Client: The target is a GIY-YIG domain-containing protein from Actinomycetes.

Target sequence: MRSEPGLIAGPVLLGRAVAKLPIVAGPWLTRAQLTPMPFADYPLLARGGIVCAIYLITDPQGRVRWLGQSNRADDLAGRMRQHDANPARQKVFAQLRFLHLHDFTPTKALDVIEGKCADVLRLRGTMGARRWPSSADWPHSLAASGPVSA

Starting minibinder: SEDEEEELEEAAIELFELIMGGYYERYYGDFDEEEFEELKDEFFDEEERAAWIIWFVRSFDDENDREMRRYLRENAGEEAVEVYDLIRELLRRR

Folding the sequences together gives this model.
């Protein structure tokens, strides 16, 4: 089980970095919510049935404080509820954005996409950076696979 | 064979481009075509484009073929389903 990133003191989120996020999902993207919603409005997400997502949370000054994923174990609304229950996170979480991914997205794909988002957002130099999944080996490993011998 | 591997790669790149056309329409309408091509190149060389698609297709087994077709039709169009069929056939020849 991958350890979860903690609260980070990330960079101020740039609009041009956010704009790049949908392409990072490769073929898995259903919808990108790039316009920020207030974090406190996360209960509204329960109606949307968003299971697999990569999400990004910023504080009131627009600094990235969290990048993470939701999946079949905890849907997006459920994951936000877990964050809201933590007082240190509740105090700083102001805005939410996410990439809604297909419900059947494999765990490995979720991990790769999260890692690529960390790259785009320049988060790997922040505290907890080693906790995001590696994005480095996925294309190389798959390119080496080719058609499988019987 | 090398011929079948090349055909697979070409089909995978074609499916990638069909999917990216949908992304262009939905998220990158402010980019001109050159800007969007540069964005694709920033994240995917040809090998990566093919690899993403081959892995994507392999992620849905025979039991989930109908779900894959629905997803492609909704996100990339009917031509994408045809290219998906070709990729499936090329993968099964293994």
């Amino acid at each position: 089980m991958r350890s979860e990133p903690g609260l980070i003191a990330g960079p101020v989120l740039l609009g041009r970095a956010v704009a790049k996020l949908p392409i990072v999902a490769g073929p898995w993207l259903t919808r990108a919510q790039l316009t920020p919603m207030p974090f406190a409005d996360y209960p509204l997400l329960a109606r949307g049935g968003i299971v697999c997502a990569i999400y990004l949370i910023t504080d009131p000054q627009g600094r990235v404080r969290w990048l993470g994923q939701s999946n079949r174990a905890d849907d997006l609304a459920g994951r936000m509820r877990q964050h809201d229950a933590n007082p240190a996170r509740q105090k700083v979480f102001a805005q939410l954005r996410f990439l809604h991914l297909h419900d059947f997205t494999p765990t490995k794909a979720l991990d790769v996409i999260e890692g690529k988002c960390a790259d785009v957002l320049r988060l790997r130099g922040t505290m907890g950076a080693r906790r995001w999944p590696s994005s480095a080996d996925w294309p190389h490993s798959l390119a080496a696979s080719g058609p499988v011998s019987a | 064979s090398e011929d079948e591997e090349e055909e697979l790669e070409e089909a995978a790149i074609e499916l990638f481009e069909l999917i990216m056309g949908g992304y262009y329409e939905r998220y990158y309408g402010d980019f001109d075509e050159e800007e969007f091509e540069e964005l694709k190149d920033e994240f995917f060389d040809e090998e990566e484009r093919a690899a993403w698609i081959i892995w994507f297709v392999r992620s849905f087994d025979d039991e989930n073929d109908r779900e894959m077709r629905r997803y492609l039709r909704e996100n990339a169009g009917e031509e994408a389903v045809e290219v998906y069929d070709l990729i499936r056939e090329l993968l099964r020849r293994r």

Consultant: All structures and binding outcomes here are predictions, with no measurements behind them.

Client: Binder E5, in helix 1, grazes target P147, and A51, in helix 3, rests on target L142. In your view, is E5L+A51R a gain or a loss for binding?

Consultant: Seemingly a loss in predicted binding, so the starting design remains our template, the best so far. L5 finds no steady partner, R51 lies against target A143, and binder Y23 loses its hydrogen bond to target L29. A long, charged arginine may suit this nonpolar patch poorly, though either mutation could be responsible.

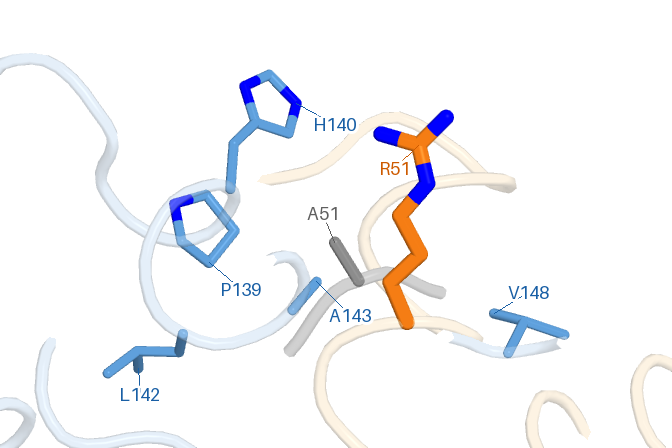
A51R near target P139, L142 and A143, with the old side chain gray, the new one orange and target residues blue. The close-ups each come from a single predicted structure, whose polar contacts are dashed; the text goes by what most predictions agree on, which may be fewer bonds.

Client: Binder Y23, in helix 1, lies against target G26 and L29 and hydrogen-bonds to their backbone, while A51 meets target L142. Does Y23I+A51L damage the interface?

Consultant: No, it is predicted to benefit binding, and both mutations enter the template. Binder I23 only brushes target G26, and L51 has no steady contact. Elsewhere, binder M20 gains contact with target G26, E48 hydrogen-bonds to target W138, and the F43 backbone bonds to target K116. The gain may come from the binder settling differently, but neither mutation can be credited alone.

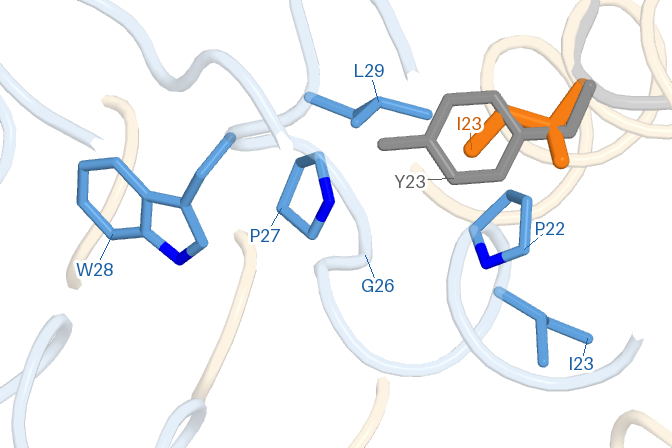
Binder Y23I beside target P22, G26, P27 and L29.

Client: Binder L51 has no steady partner, and E67, in helix 4, sits near the like charge of target D103. Tell me whether L51M+E67Q gains or loses affinity.

Consultant: Neither; predicted affinity is about the same, and the template stays. M51 reaches target P139, while Q67 removes the like charge but makes no lasting contact. That repulsion appears to cost little.

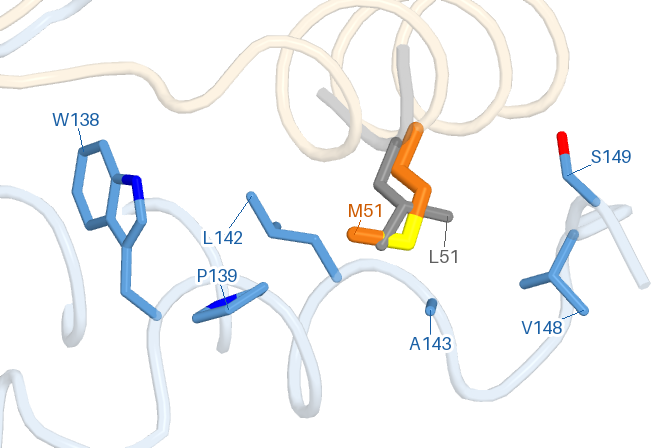
L51M near target W138, P139 and L142.

Client: Binder E48, in helix 3, forms a salt bridge with target K116 and a hydrogen bond with target W138. The binder's terminal R94 has no stable contact. Is E48Q+R94M a gain or a loss?

Consultant: Seemingly a wash in the predictions, so neither is kept. Q48 hydrogen-bonds to target D137 instead, and M94 stays unengaged. One polar interaction may be compensating for the others.

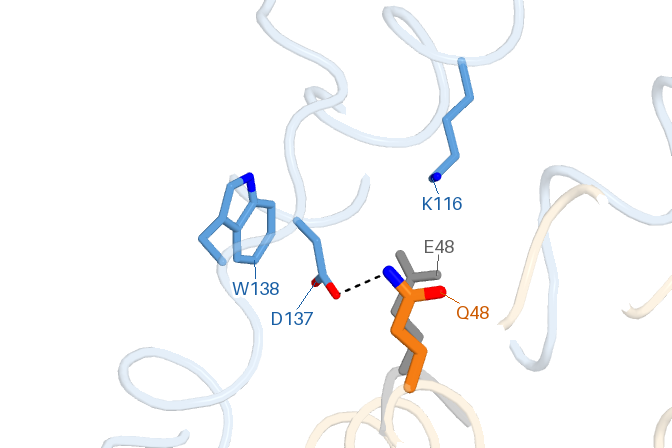
E48Q with target K116, D137 and W138.

Client: Binder I19, in helix 1, touches target P27, and F36, in helix 2, touches target I23. Would I19L+F36V harm the interface?

Consultant: Yes, predicted binding suffers greatly, and the template stands. L19 still meets target P27, but V36 no longer reaches target I23. Shortening the phenylalanine probably leaves a gap in the hydrophobic cover there, although leucine's different shape at 19 could contribute.

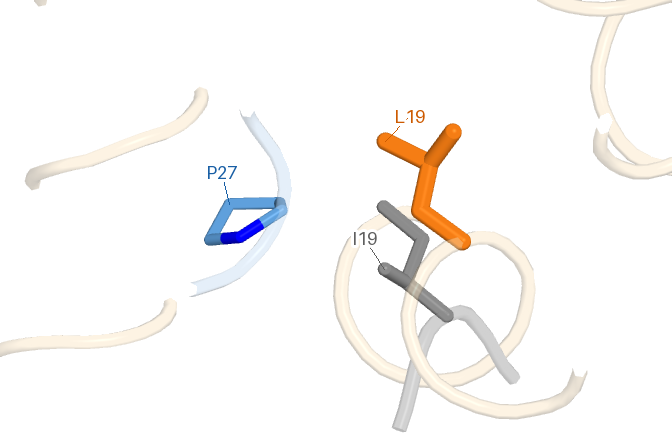
I19L beside target P27.

Client: Binder E5 and R94, near opposite ends of the chain, both lack steady target contacts. Does E5F+R94E gain or lose affinity?

Consultant: Neither; computed affinity is essentially unchanged, as is the template. Neither new side chain engages the target, which probably explains why such different chemistry is tolerated.

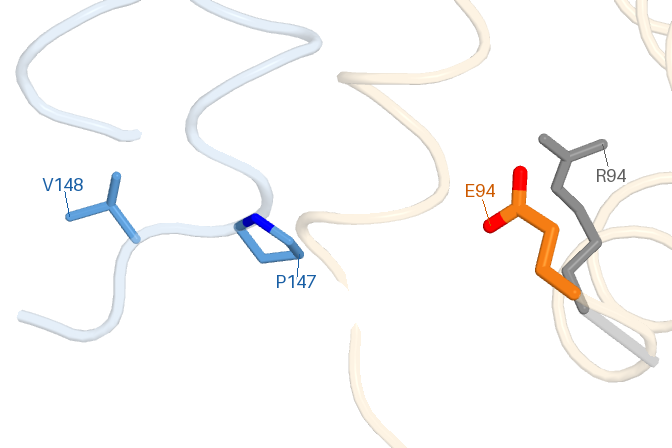
R94E near target P147 and V148.

Client: Binder L39, in helix 2, presses against target K20 and I23. F44, in the following loop, skims target I23, V24 and G26. Would you call L39Q+F44L a gain or a loss?

Consultant: Seemingly a large loss in modelled binding, so both are dropped. Q39 keeps only target I23, and L44 grazes target K116 and W138. Target I23 also loses its contacts with binder F36 and K40 and its backbone hydrogen bond with binder Y28. A polar residue at 39 and a smaller one at 44 may together loosen this hydrophobic cluster.

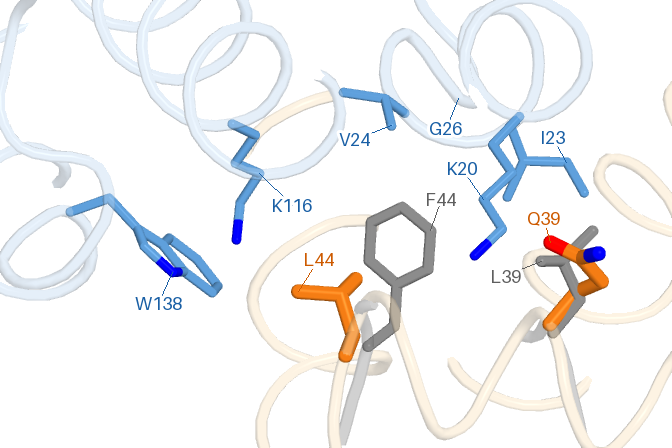
L39Q+F44L with target K20, I23, V24, K116 and W138.

Client: Binder S59, in helix 3, contacts target W28 and P106, and E67 lies near target D103. Does S59P+E67T damage the interface?

Consultant: No, binding is expected to hold, and we keep the template. P59 has no steady contact, and T67 just reaches target H102. Proline can disrupt a helix, but binder F56 shifts from target P27 to P106, perhaps making up for the lost contact.

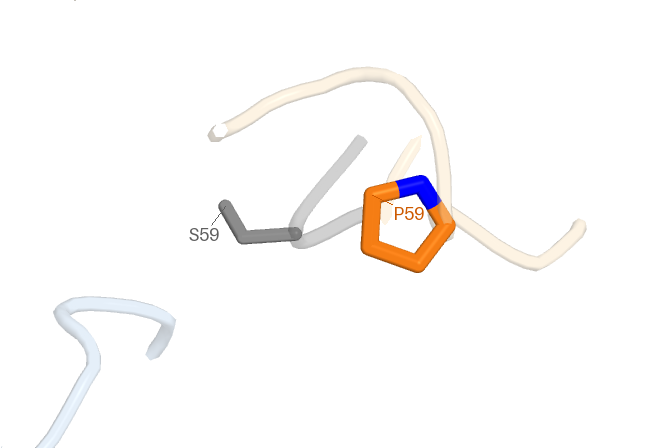
S59P, with the old binder laid onto the new pose and no target residue close enough to draw.

Client: Binder L39 contacts target K20 and I23, while E48 bonds to target K116 and W138. Tell me whether L39G+E48D gains or loses affinity.

Consultant: It loses a great deal of predicted affinity, so the template stays. G39 hardly meets target I23, and binder K40 loses that contact too. The shorter D48 gives up both bonds and lies against target P139. Glycine removes the hydrophobic side chain and can destabilize a helix. Both designs replacing L39 fare badly, which suggests it matters, though neither isolates it.

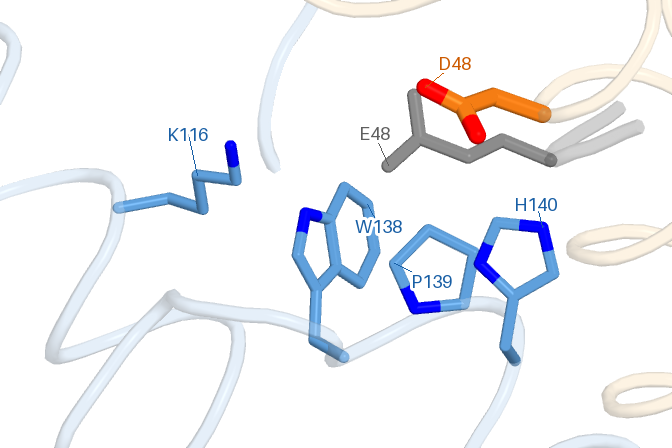
E48D among target K116, W138 and P139.

Client: Binder W55, in helix 3, spans target K108, A109, W138 and L142, and E67 is close to target D103. Is W55A+E67R a gain or a loss, in your view?

Consultant: Seemingly neither; predicted binding is similar, and the template is retained. A55 keeps only target L142, while R67 forms a salt bridge with target D103 and touches target F104. These gains, with new contacts from binder L51, I54 and R58, may offset the missing ring.

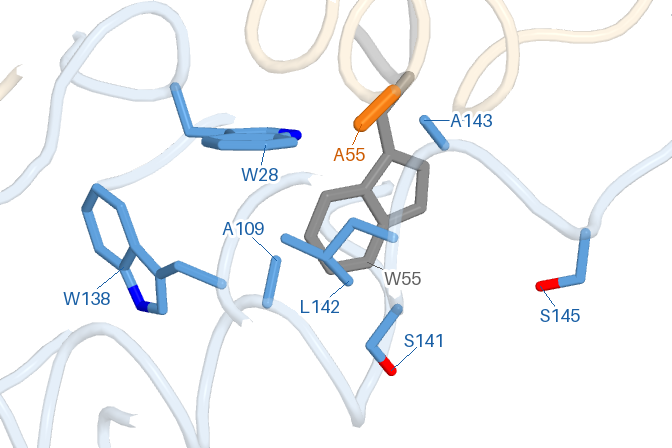
W55A near target W28, A109, W138 and L142.

Client: Binder F43, in helix 2, contacts target K20, I23, V24 and V120, and its backbone bonds to target K116. Binder R58, in helix 3, touches target P147. Would F43Q+R58M hurt the interface?

Consultant: No, modelled binding holds, with no change of template. Q43 retains target I23, V24 and the backbone bond, while M58 meets target P147 and V148. Glutamine's methylene groups may supply enough of the packing, or M58 may compensate.

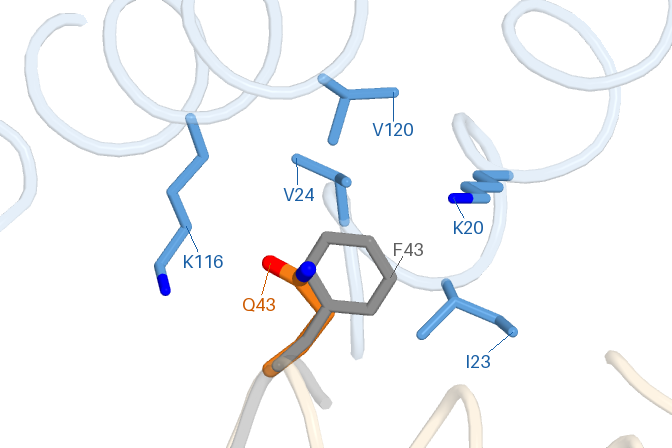
F43Q with target K20, I23, V24, K116 and V120.

Client: Binder Y28, in the loop after helix 1, touches target P22 and I23 and hydrogen-bonds to the target backbone at A19, K20 and I23. Binder W55 covers target K108, A109, W138 and L142. Does Y28S+W55A gain or lose affinity?

Consultant: Neither; expected affinity is about level, so the template remains. S28 has no steady contact, and A55 touches only target L142. Binder I23 picks up target P22 and G26, and binder F31 meets target A19, but the contacts do not fully explain why losing two large rings is tolerated.

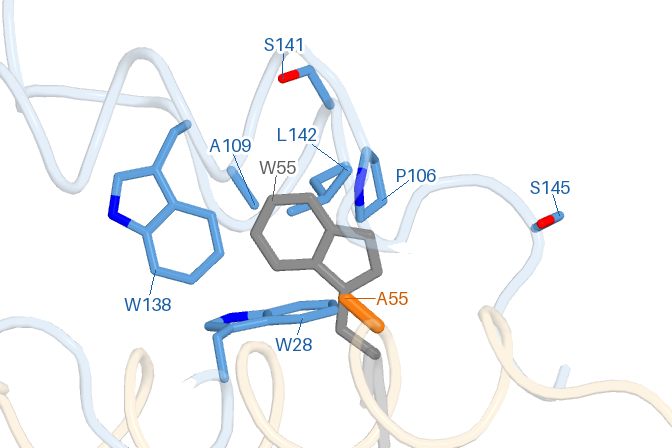
W55A near target W28, P106, W138 and L142.

Client: Binder R26, in helix 1, brushes target T30, and F43 sits against target K20, I23, V24 and V120. Is R26E+F43Y a gain or a loss?

Consultant: Seemingly a loss in computed binding, so neither is carried forward. E26 has no steady partner. Y43 keeps the three nonpolar contacts but loses target K20 and the backbone bond to target K116. Each of those also disappears harmlessly in other designs, so the cause is unclear. A poorly accommodated hydroxyl or the charge reversal could be responsible.

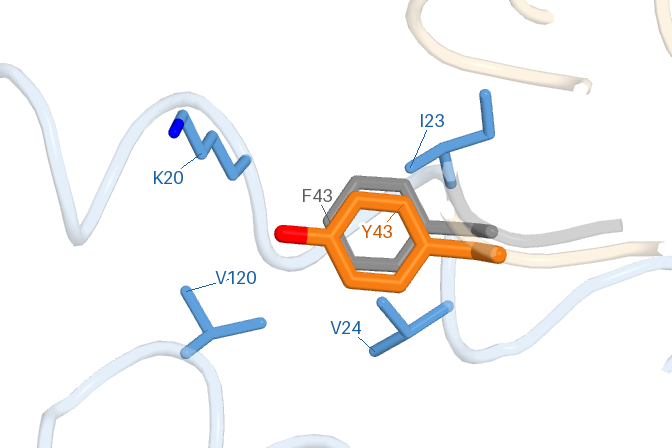
F43Y beside target K20, I23, V24 and V120.

Client: Binder F44 lightly touches target I23, V24 and G26, and S59 meets target W28 and P106. Does F44Y+S59A damage the interface?

Consultant: No, predicted binding benefits, and this becomes the template. Y44 lies against target I23 and hydrogen-bonds to the backbone of target I23 and V24. A59 keeps serine's contacts and adds target F104. The hydroxyl plausibly anchors a loosely placed ring, while alanine suits both a helix and a nonpolar patch. Their separate contributions are unknown.

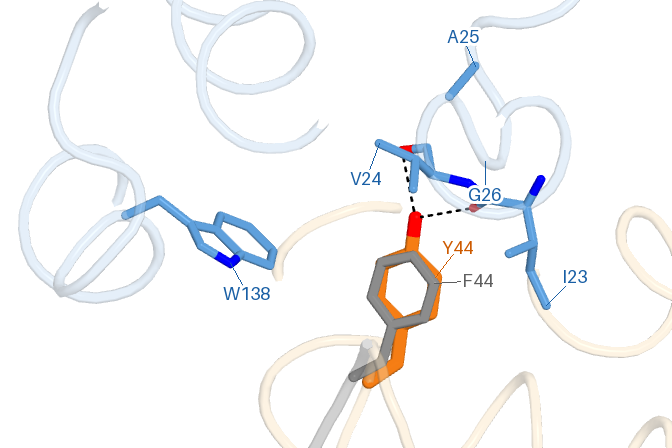
F44Y near target I23, V24, A25 and G26.

Client: Binder M20, in helix 1, rests on target G26 and P27, while N75, in helix 4, has no stable contact. Tell me whether M20Q+N75K gains or loses affinity.

Consultant: It loses predicted affinity heavily, and the template stands. Q20 only skims target I23 and G26, although K75 hydrogen-bonds to the backbone of target L29. The likely cost is replacing methionine's close nonpolar fit with an amide that prefers water, though K75 may share the blame.

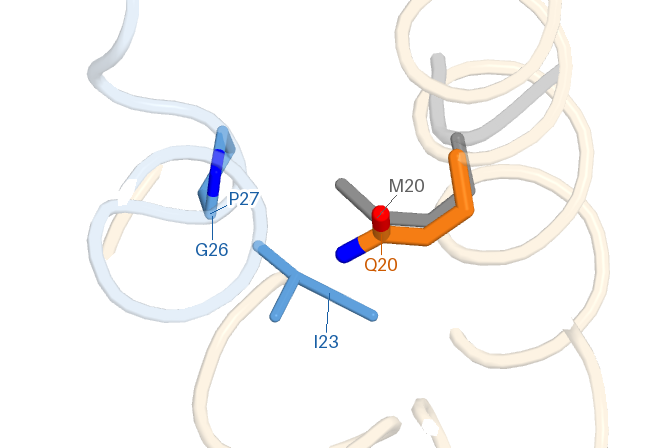
M20Q beside target I23, G26 and P27.

Client: Which design is best overall?

Consultant: The one carrying Y23I+F44Y+A51L+S59A. It is predicted to bind better than the start, with a confidently modelled interface.

Final sequence: SEDEEEELEEAAIELFELIMGGIYERYYGDFDEEEFEELKDEFYDEEERALWIIWFVRAFDDENDREMRRYLRENAGEEAVEVYDLIRELLRRR

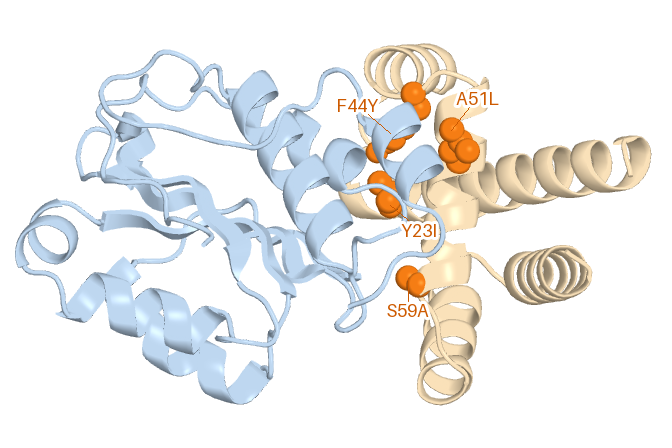
The final complex, with the target pale blue, the binder pale orange and side chains that differ from the start as orange spheres.

Client: What does this target want from a binder?

Consultant: The predictions favor hydrophobic cover over the target stretch from K20 to L29. Binder F36, L39 and F43 surround target I23, while binder I19, M20, W52 and F56 gather around target P27. They also favor tyrosine at binder 44, bonding to the target backbone, paired with a small alanine at 59, and aliphatic residues at binder 23 and 51.

Mutations come in pairs, so individual roles are inferred. The predictions argue most strongly against shrinking binder F36, putting glycine or a polar residue at 39, or making 20 polar, and more mildly against the pairs containing A51R and F43Y. Binder 67 and 94 accept varied chemistry, and even the well-connected Y28 and W55 appear replaceable. Preserve the nonpolar fit around target I23, G26 and P27 first, then add hydrogen bonds that leave it intact.